The binder covers a surface of the target, a response regulatory domain-containing protein from Chloroflexota, that runs from a helix and its following loop, across an exposed strand, to the C-terminal helix. All structures and effects on binding described here are computed, not measured.

Target sequence: MDKVILIVEDDTGLWSMYRHVLRDCTYPLLFARSGDEALTALETKQPVLIFLDIRLPIVSGEDILEKIHQEPRLISTPVVVTTSMREDDIHIPGSYYLRKPIRPETIRDYAERLLHINA

Starting binder, 67 residues: SEAQRQEMLTLLRGQLKMAKKNLRKVEAALRRMGDKGSPEYRRKAFLAANLRFMIRDTEEMIREAEQ

A model of the two together, with the target as the first chain:
Amino acid sequence: MDKVILIVEDDTGLWSMYRHVLRDCTYPLLFARSGDEALTALETKQPVLIFLDIRLPIVSGEDILEKIHQEPRLISTPVVVTTSMREDDIHIPGSYYLRKPIRPETIRDYAERLLHINA
Amino acid sequence: SEAQRQEMLTLLRGQLKMAKKNLRKVEAALRRMGDKGSPEYRRKAFLAANLRFMIRDTEEMIREAEQ
């Protein structure tokens, strides 16, 4: 399976930010706009890092996160959840949480550090 | 910068503390479950393993940032 950085985010305006701050990463970026696209990516690719917006249309990001946490291939894959909600209001164990708005440098720093450790 | 490094350390230390708290809760729940072959037991055991990986990664990130 091909290794990717998976970005689950329905706001395509944010895709350019991800492309910019992650432009020097050695893994290709794969974008998913919906839960269905994310599930397809999880079945066909090997994500080495996942950025997941918890607020997705139709299929909730919480449901996607639960499926990630049931997949043995992803047992050690870091998941960074982005949310506009307070941490106390949404807490699913096993993921990093970043509260929006997130500085682009924070995205880059998390990606670089997590990829370095798991490389 | 030193200010950015300290902000990252504060964030990572908070995430580490919460992950350790969550792991203790999950391990306690696993000890109380009677059917260790059930899907519910498997999901919770998977979560414990996932939390252990997260804790190891976060501790390493903290060590690197403290240098």

The binder's second helix lies across target H69 to S76, P93 to Y96 and R113 to N118, while its first helix meets P93, Y96, Y97, R103, D109 and Y110. Each design is made from, and compared with, the best so far, called the working design. Substitutions are always in the binder.

## Design 1: F46L and L51V

Binder F46 rests against target H69 to P72 and I75, and L51 against G94. With both replaced, predicted binding is much weaker, and the starting binder is retained. L46 touches only I75, and V51 shifts to P93. Smaller side chains may cover these loops less well, although their separate effects are unknown.

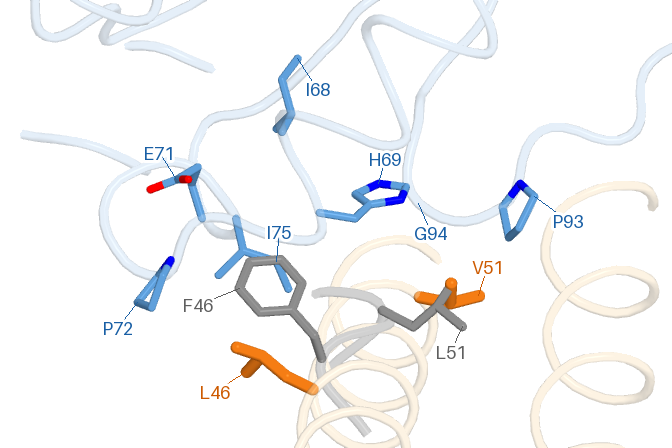
F46L and L51V near target H69, P72, I75, P93 and G94, with old side chains gray, new ones orange and target residues blue. Dashes in these pictures mark polar contacts in a single prediction; some don't hold up in repeat predictions, and the text doesn't count them.

## Design 2: F53I

F53, in the second helix, lies on target loop residues I75 and S76. The isoleucine variant is more likely to bind, by the model, and becomes the working design. I53 has the same partners, so its own contacts do not explain the gain. Binder L11 now reaches target L98 and L12 reaches Y110, suggesting that the compact side chain lets the binder settle differently.

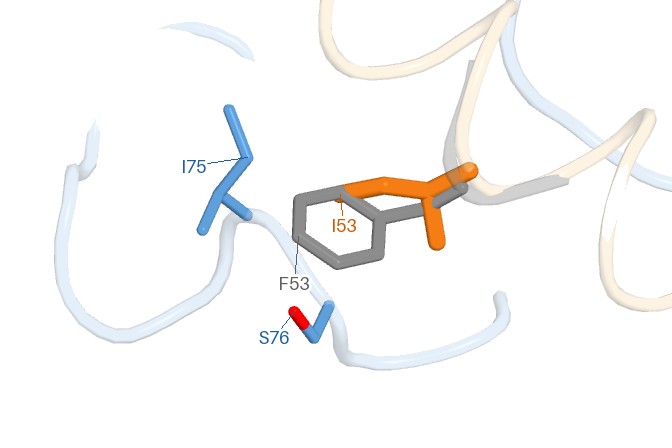
F53I beside target I75 and S76.

## Design 3: Q4R

Near the binder's N-terminus, Q4 grazes target R103 and E105. Arginine leaves predicted binding essentially unchanged and is not kept. R4 forms a salt bridge with E105 but also approaches the positive R103, so attraction and repulsion may cancel.

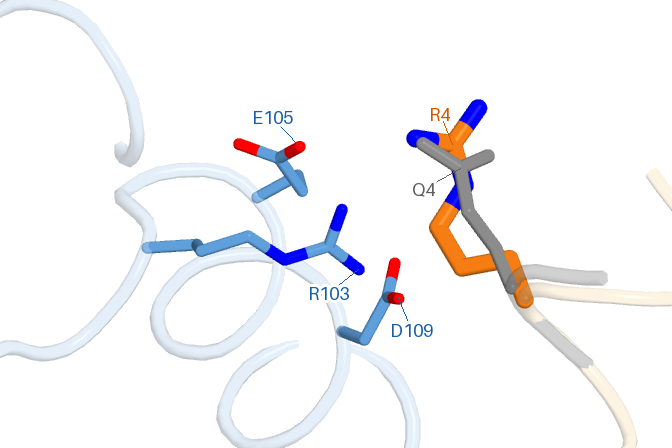
Q4R with target R103, E105 and D109.

## Design 4: M54Y and M61I

Binder M54 covers target G94, S95 and Y96, while M61 sits among Y96, R113, L114 and I117. This design scores far below the working design and is discarded. The model cannot place it reliably. Flexible methionines may fit around Y96 in a way that a rigid ring or a β-branched side chain cannot, but either substitution could be responsible.

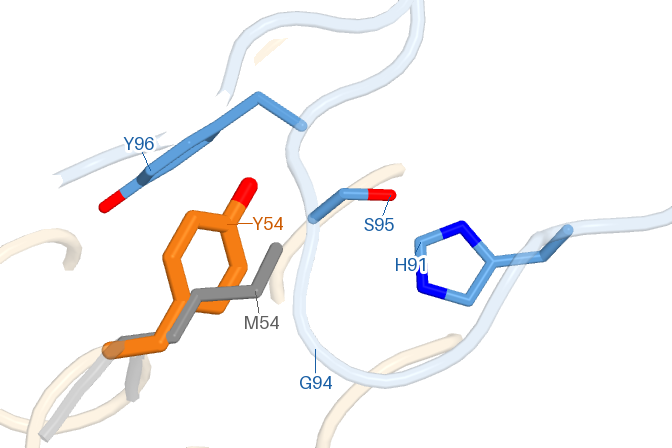
M54Y, laid onto the earlier design's pose, near target G94, S95 and Y96.

## Design 5: L51F and D57N

L51 contacts target G94, and D57, further along the second helix, contacts I117. Predicted binding is weaker, so neither substitution is carried forward. F51 touches P93 as well as G94, and N57 stays on I117, but the first helix loses contact with target H91 and P93. The larger ring may push that helix away from the loop, though it is not tested alone.

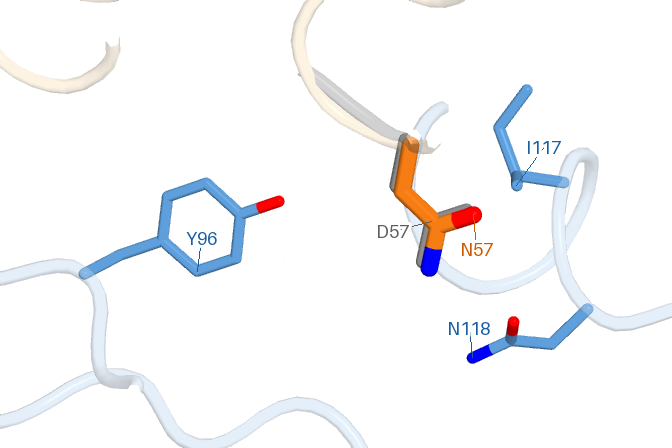
D57N near target Y96, I117 and N118.

## Design 6: F46Q

In the working design, F46 lies against target H69, E71, P72 and I75. Glutamine makes the binder less likely to bind, by the model, and F46 stays. Q46 only brushes H69, Q70 and I75. A polar side chain is probably a poor replacement for the ring on the nonpolar faces of P72 and I75.

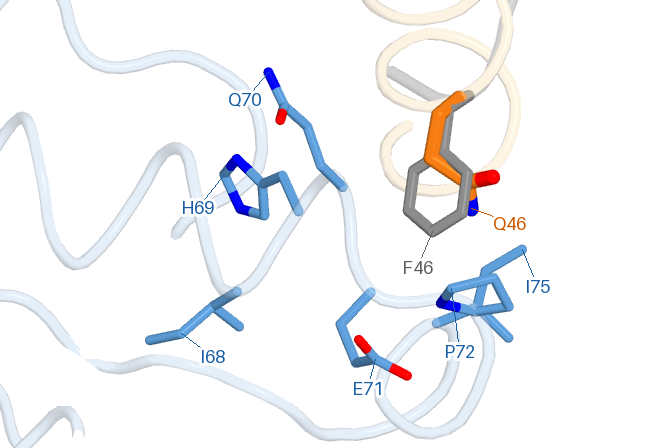
F46Q with target H69, Q70, P72 and I75.

## Design 7: L11V and L12T

On the first helix, L11 touches target L98 and Y110, and L12 also touches Y110. The variant scores far below the working design and is dropped. No dependable binding arrangement emerges. Both replacements are shorter and β-branched, and side by side they could weaken the helix as well as its cover of Y110.

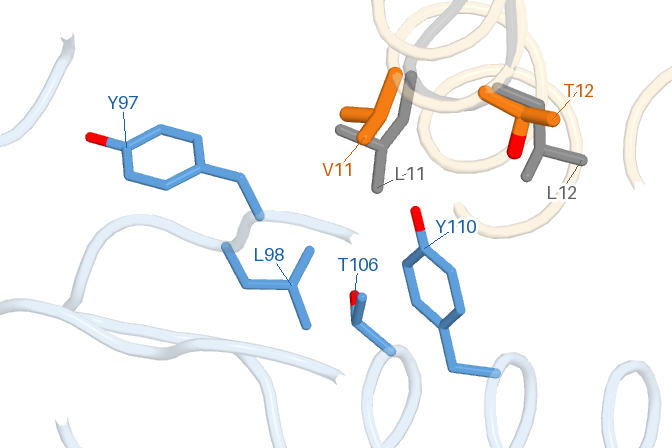
L11V and L12T, laid onto the earlier design's pose, near target L98 and Y110.

## Design 8: E7Y and I53T

Binder E7 forms a salt bridge with target R103, and I53 rests on I75 and S76. Predicted binding is far weaker, and the pair is rejected. The binder adopts a different pose, with Y7 skimming target M17, H20 and P104 and T53 skimming R99. Removing a charge pair and a hydrophobic contact together may leave too little to favor the original site.

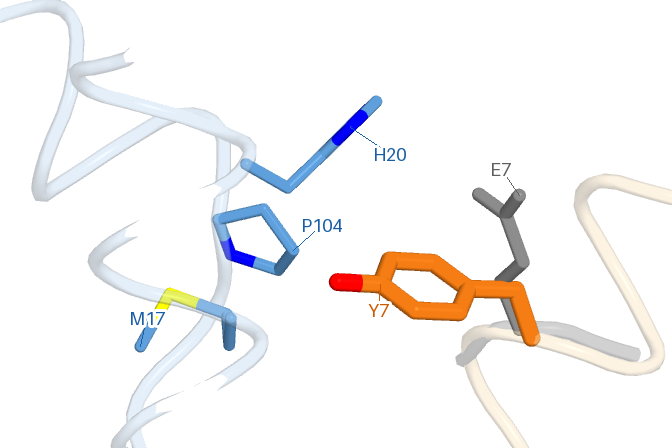
E7Y, with the old binder laid onto the new pose, near target M17, H20 and P104.

## Design 9: F46L and A65L

F46 spans target H69, E71, P72 and I75, whereas A65, near the binder's C-terminus, scarcely reaches R113. The variant scores about level with the working design, which is retained. L46 contacts only Q70, and L65 lies against R113. The new contact may offset a loss at position 46. Alternatively, F46L may cost little, which would implicate L51V in design 1.

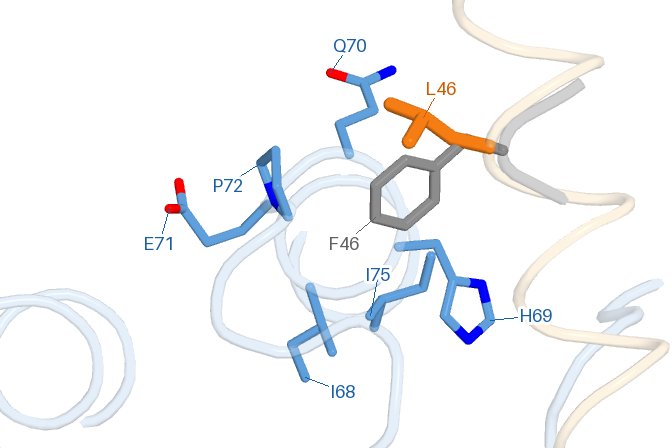
F46L with target H69, Q70, P72 and I75.

## Design 10: M8F and A65L

Binder M8 contacts D109, Y110 and R113 on the target's C-terminal helix, and A65 is just within reach of R113. Predicted binding is stronger, and both substitutions enter the working design. F8 sits on T106, D109 and Y110, while L65 again meets R113. The ring plausibly suits the aromatic Y110, and leucine the aliphatic stem of the arginine, but neither can be credited alone.

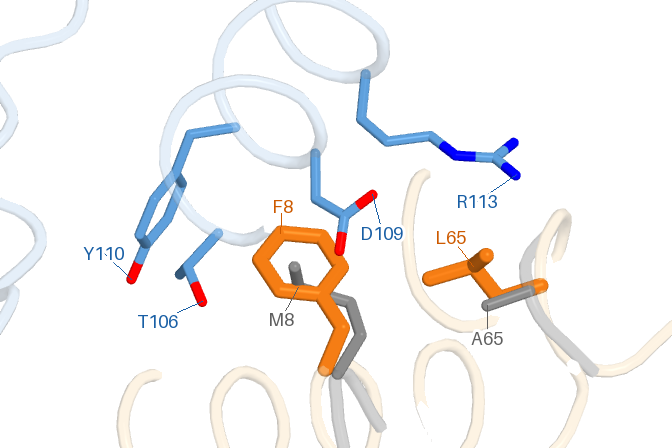
M8F and A65L against target T106, D109, Y110 and R113.

## Design 11: L47N and L65E

Binder L47 lies on target P93, and L65 on R113. By the model, this variant is less likely to bind, so the leucines remain. N47 hydrogen-bonds to Q70 and E65 forms a salt bridge with R113. Such exposed polar pairs compete with water and may not repay the hydrophobic contacts given up.

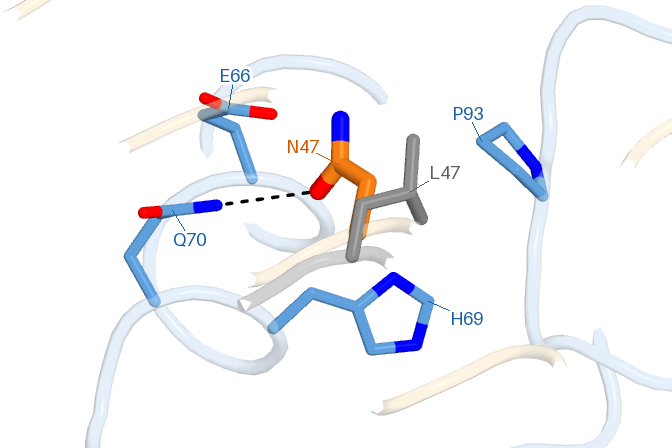
L47N near target H69, Q70 and P93.

## Design 12: N50L and E64R

N50 lightly touches target H69 and I75, while binder E64 forms a salt bridge with R113. The design scores far below the working design and is set aside. Its placement is too uncertain to assign contacts. R64 would bring a like charge toward R113, and L50 cannot hydrogen-bond to the nearby loop backbone; either might contribute.

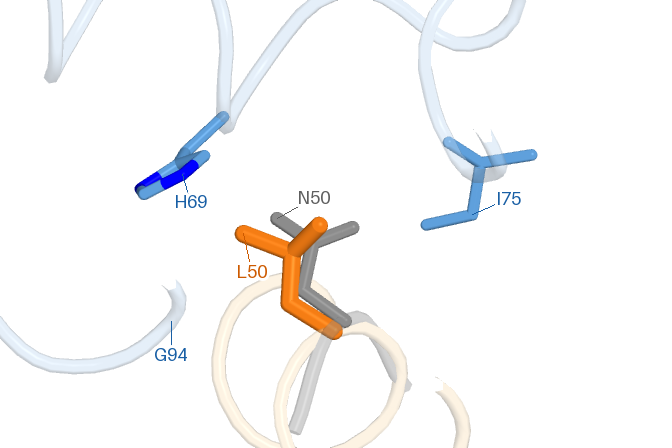
N50L, laid onto the earlier design's pose, near target H69, I75 and G94.

## Design 13: F8E and T58L

Binder F8 covers target T106, D109 and Y110, and T58 hydrogen-bonds to Y96. Predicted binding is much weaker, and the working design stands. E8 gives up the ring's contacts and sits near the negative D109. L58 touches Y96 without the hydrogen bond, and the second helix loses contacts with I75 and I117. Charge repulsion and the lost bond are both plausible causes.

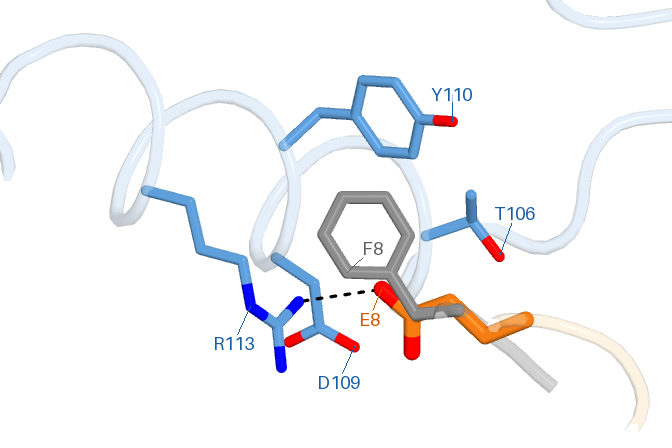
F8E with target T106, D109, Y110 and R113.

## Design 14: Q4Y and L11N

Q4 makes only glancing contact with target E105 and D109, and L11 rests on Y110. The variant is about as likely to bind as before, by the model, and is not adopted. Y4 lies against R103 and E105 and hydrogen-bonds to T106 and D109, while N11 has no stable partner. Gain and loss may balance, helped by binder L12 regaining Y110.

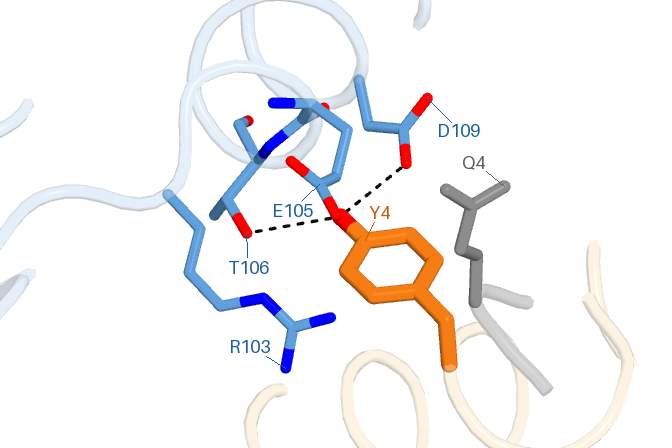
Q4Y with target R103, E105, T106 and D109.

## Design 15: E7D

Binder E7 pairs with target R103. Shortening it to aspartate makes no appreciable difference to predicted binding, and E7 is kept. D7 hardly reaches R103, so the salt bridge appears to add little, and its loss alone is unlikely to explain design 8.

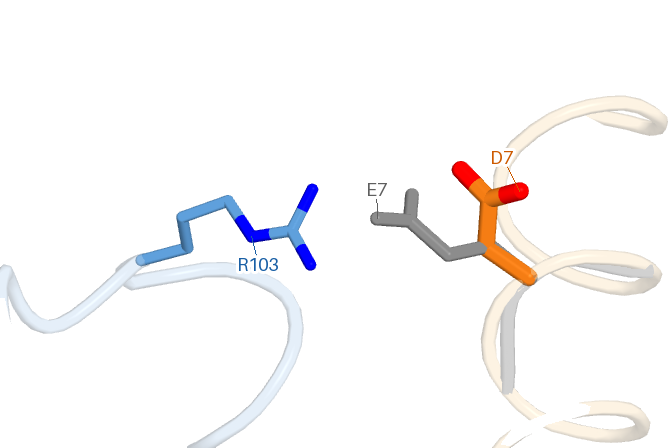
E7D beside target R103.

## Design 16: Q15E and N50R

Binder Q15 lies on target Y96 and Y97 and hydrogen-bonds to the Y97 backbone, while N50 grazes H69 and I75. The pair scores above the working design and is carried forward. E15 keeps the backbone bond but lies near the negative E87 of the target. R50 rests on H69 and I75 and hydrogen-bonds to H69 and the backbone of L74, I75, T77 and G94. Arginine's reach and many donor groups suit loop carbonyls, making it the likelier source of the gain, although it is not isolated.

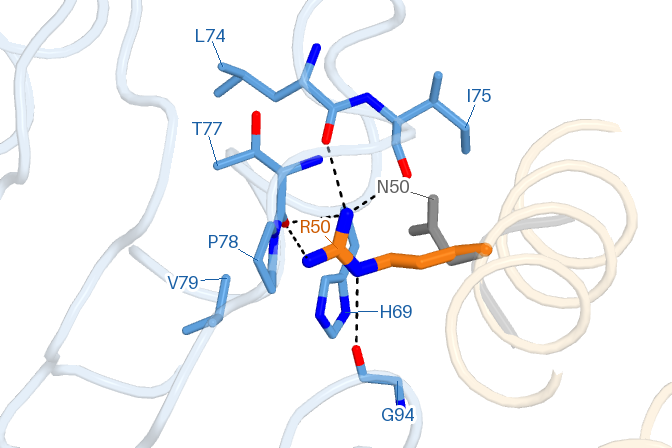
N50R among target H69, L74, I75, T77 and G94.

## Design 17: L11H and E64L

L11 contacts target Y110, and E64 now only skirts R113, H116 and I117. Predicted binding holds steady, and neither substitution is taken up. H11 touches L98 and Y110 and hydrogen-bonds to the latter, while L64 remains marginal. Histidine seems an adequate stand-in for leucine, and position 64 appears not to need a negative charge.

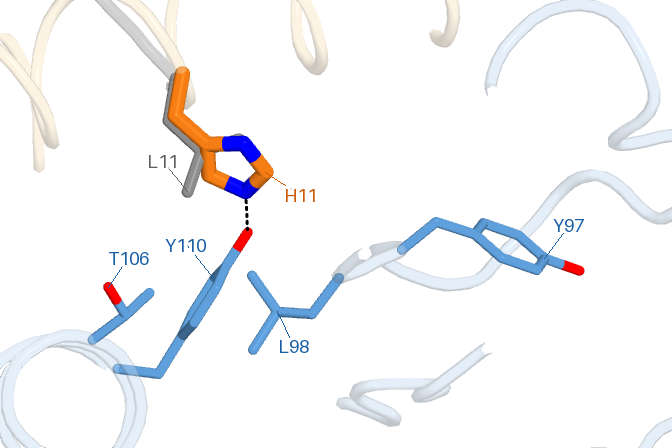
L11H near target L98 and Y110.

## Design 18: E15A and L65V

Binder E15 touches target Y96 and bonds to the Y97 backbone, close to E87, and L65 rests on R113. The variant scores on a par with the working design, which is unchanged. A15 still meets Y96, and V65 still meets R113. Relief from E87 may offset the lost hydrogen bond, and the apparent dispensability of E15 points again to R50 in design 16.

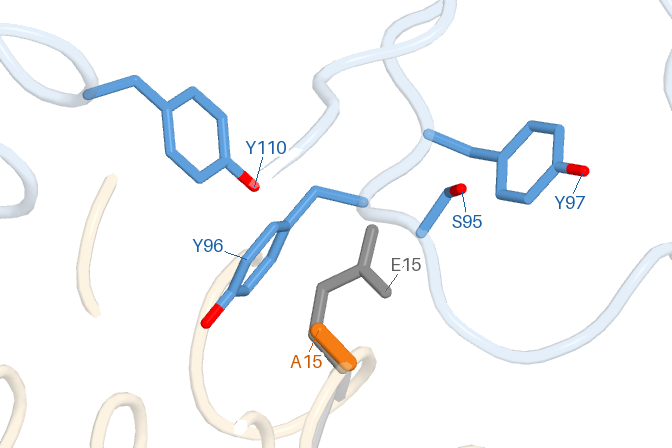
E15A near target Y96 and Y97.

## Design 19: D57V

D57 lies against I117, near the end of the target's C-terminal helix. With valine, the binder is neither more nor less likely to bind, by the model, and D57 stays. V57 keeps the I117 contact, suggesting that this position requires neither a charge nor a hydrophobic side chain.

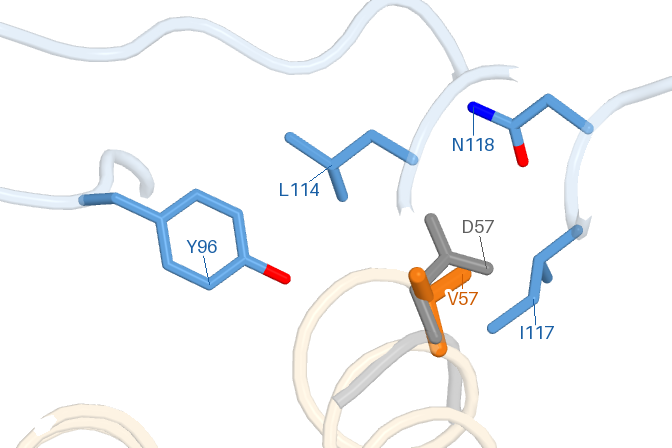
D57V near target Y96, L114, I117 and N118.

## What the predictions favor

The best binder overall is design 16, which carries M8F, Q15E, N50R, F53I and A65L. Its interface is modelled with confidence, and its predicted binding is much stronger than that of the starting binder.

Final binder: SEAQRQEFLTLLRGELKMAKKNLRKVEAALRRMGDKGSPEYRRKAFLAARLRIMIRDTEEMIRELEQ

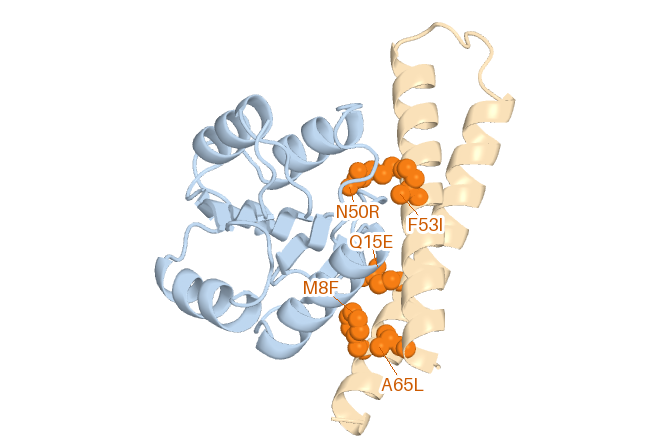
The final complex, with the target pale blue, the binder pale orange and side chains that differ from the start as orange spheres.

At the target's H69 to T77 segment, the predictions favor phenylalanine over glutamine at binder position 46, isoleucine over phenylalanine at 53, and an arginine at 50 that reaches the loop backbone. Around target P93 to Y96, they favor keeping leucines at 47 and 51, methionines at 54 and 61, and the T58 hydrogen bond. Along the target's C-terminal helix, they favor an aromatic ring at 8, nonpolar cover of Y110 from 11 or 12, and an aliphatic side chain at 65. Apart from those at 46 and 53, these preferences rest on paired substitutions and are less certain. Binder positions 4, 7, 15 and 57 appear tolerant, and added salt bridges bring no predicted benefit.

The predictions argue against trading hydrophobic contacts for exposed polar ones, placing an acid at 8 beside target D109 or a base at 64 beside R113, shortening both leucines at 11 and 12, and replacing the methionines around Y96 with more rigid side chains.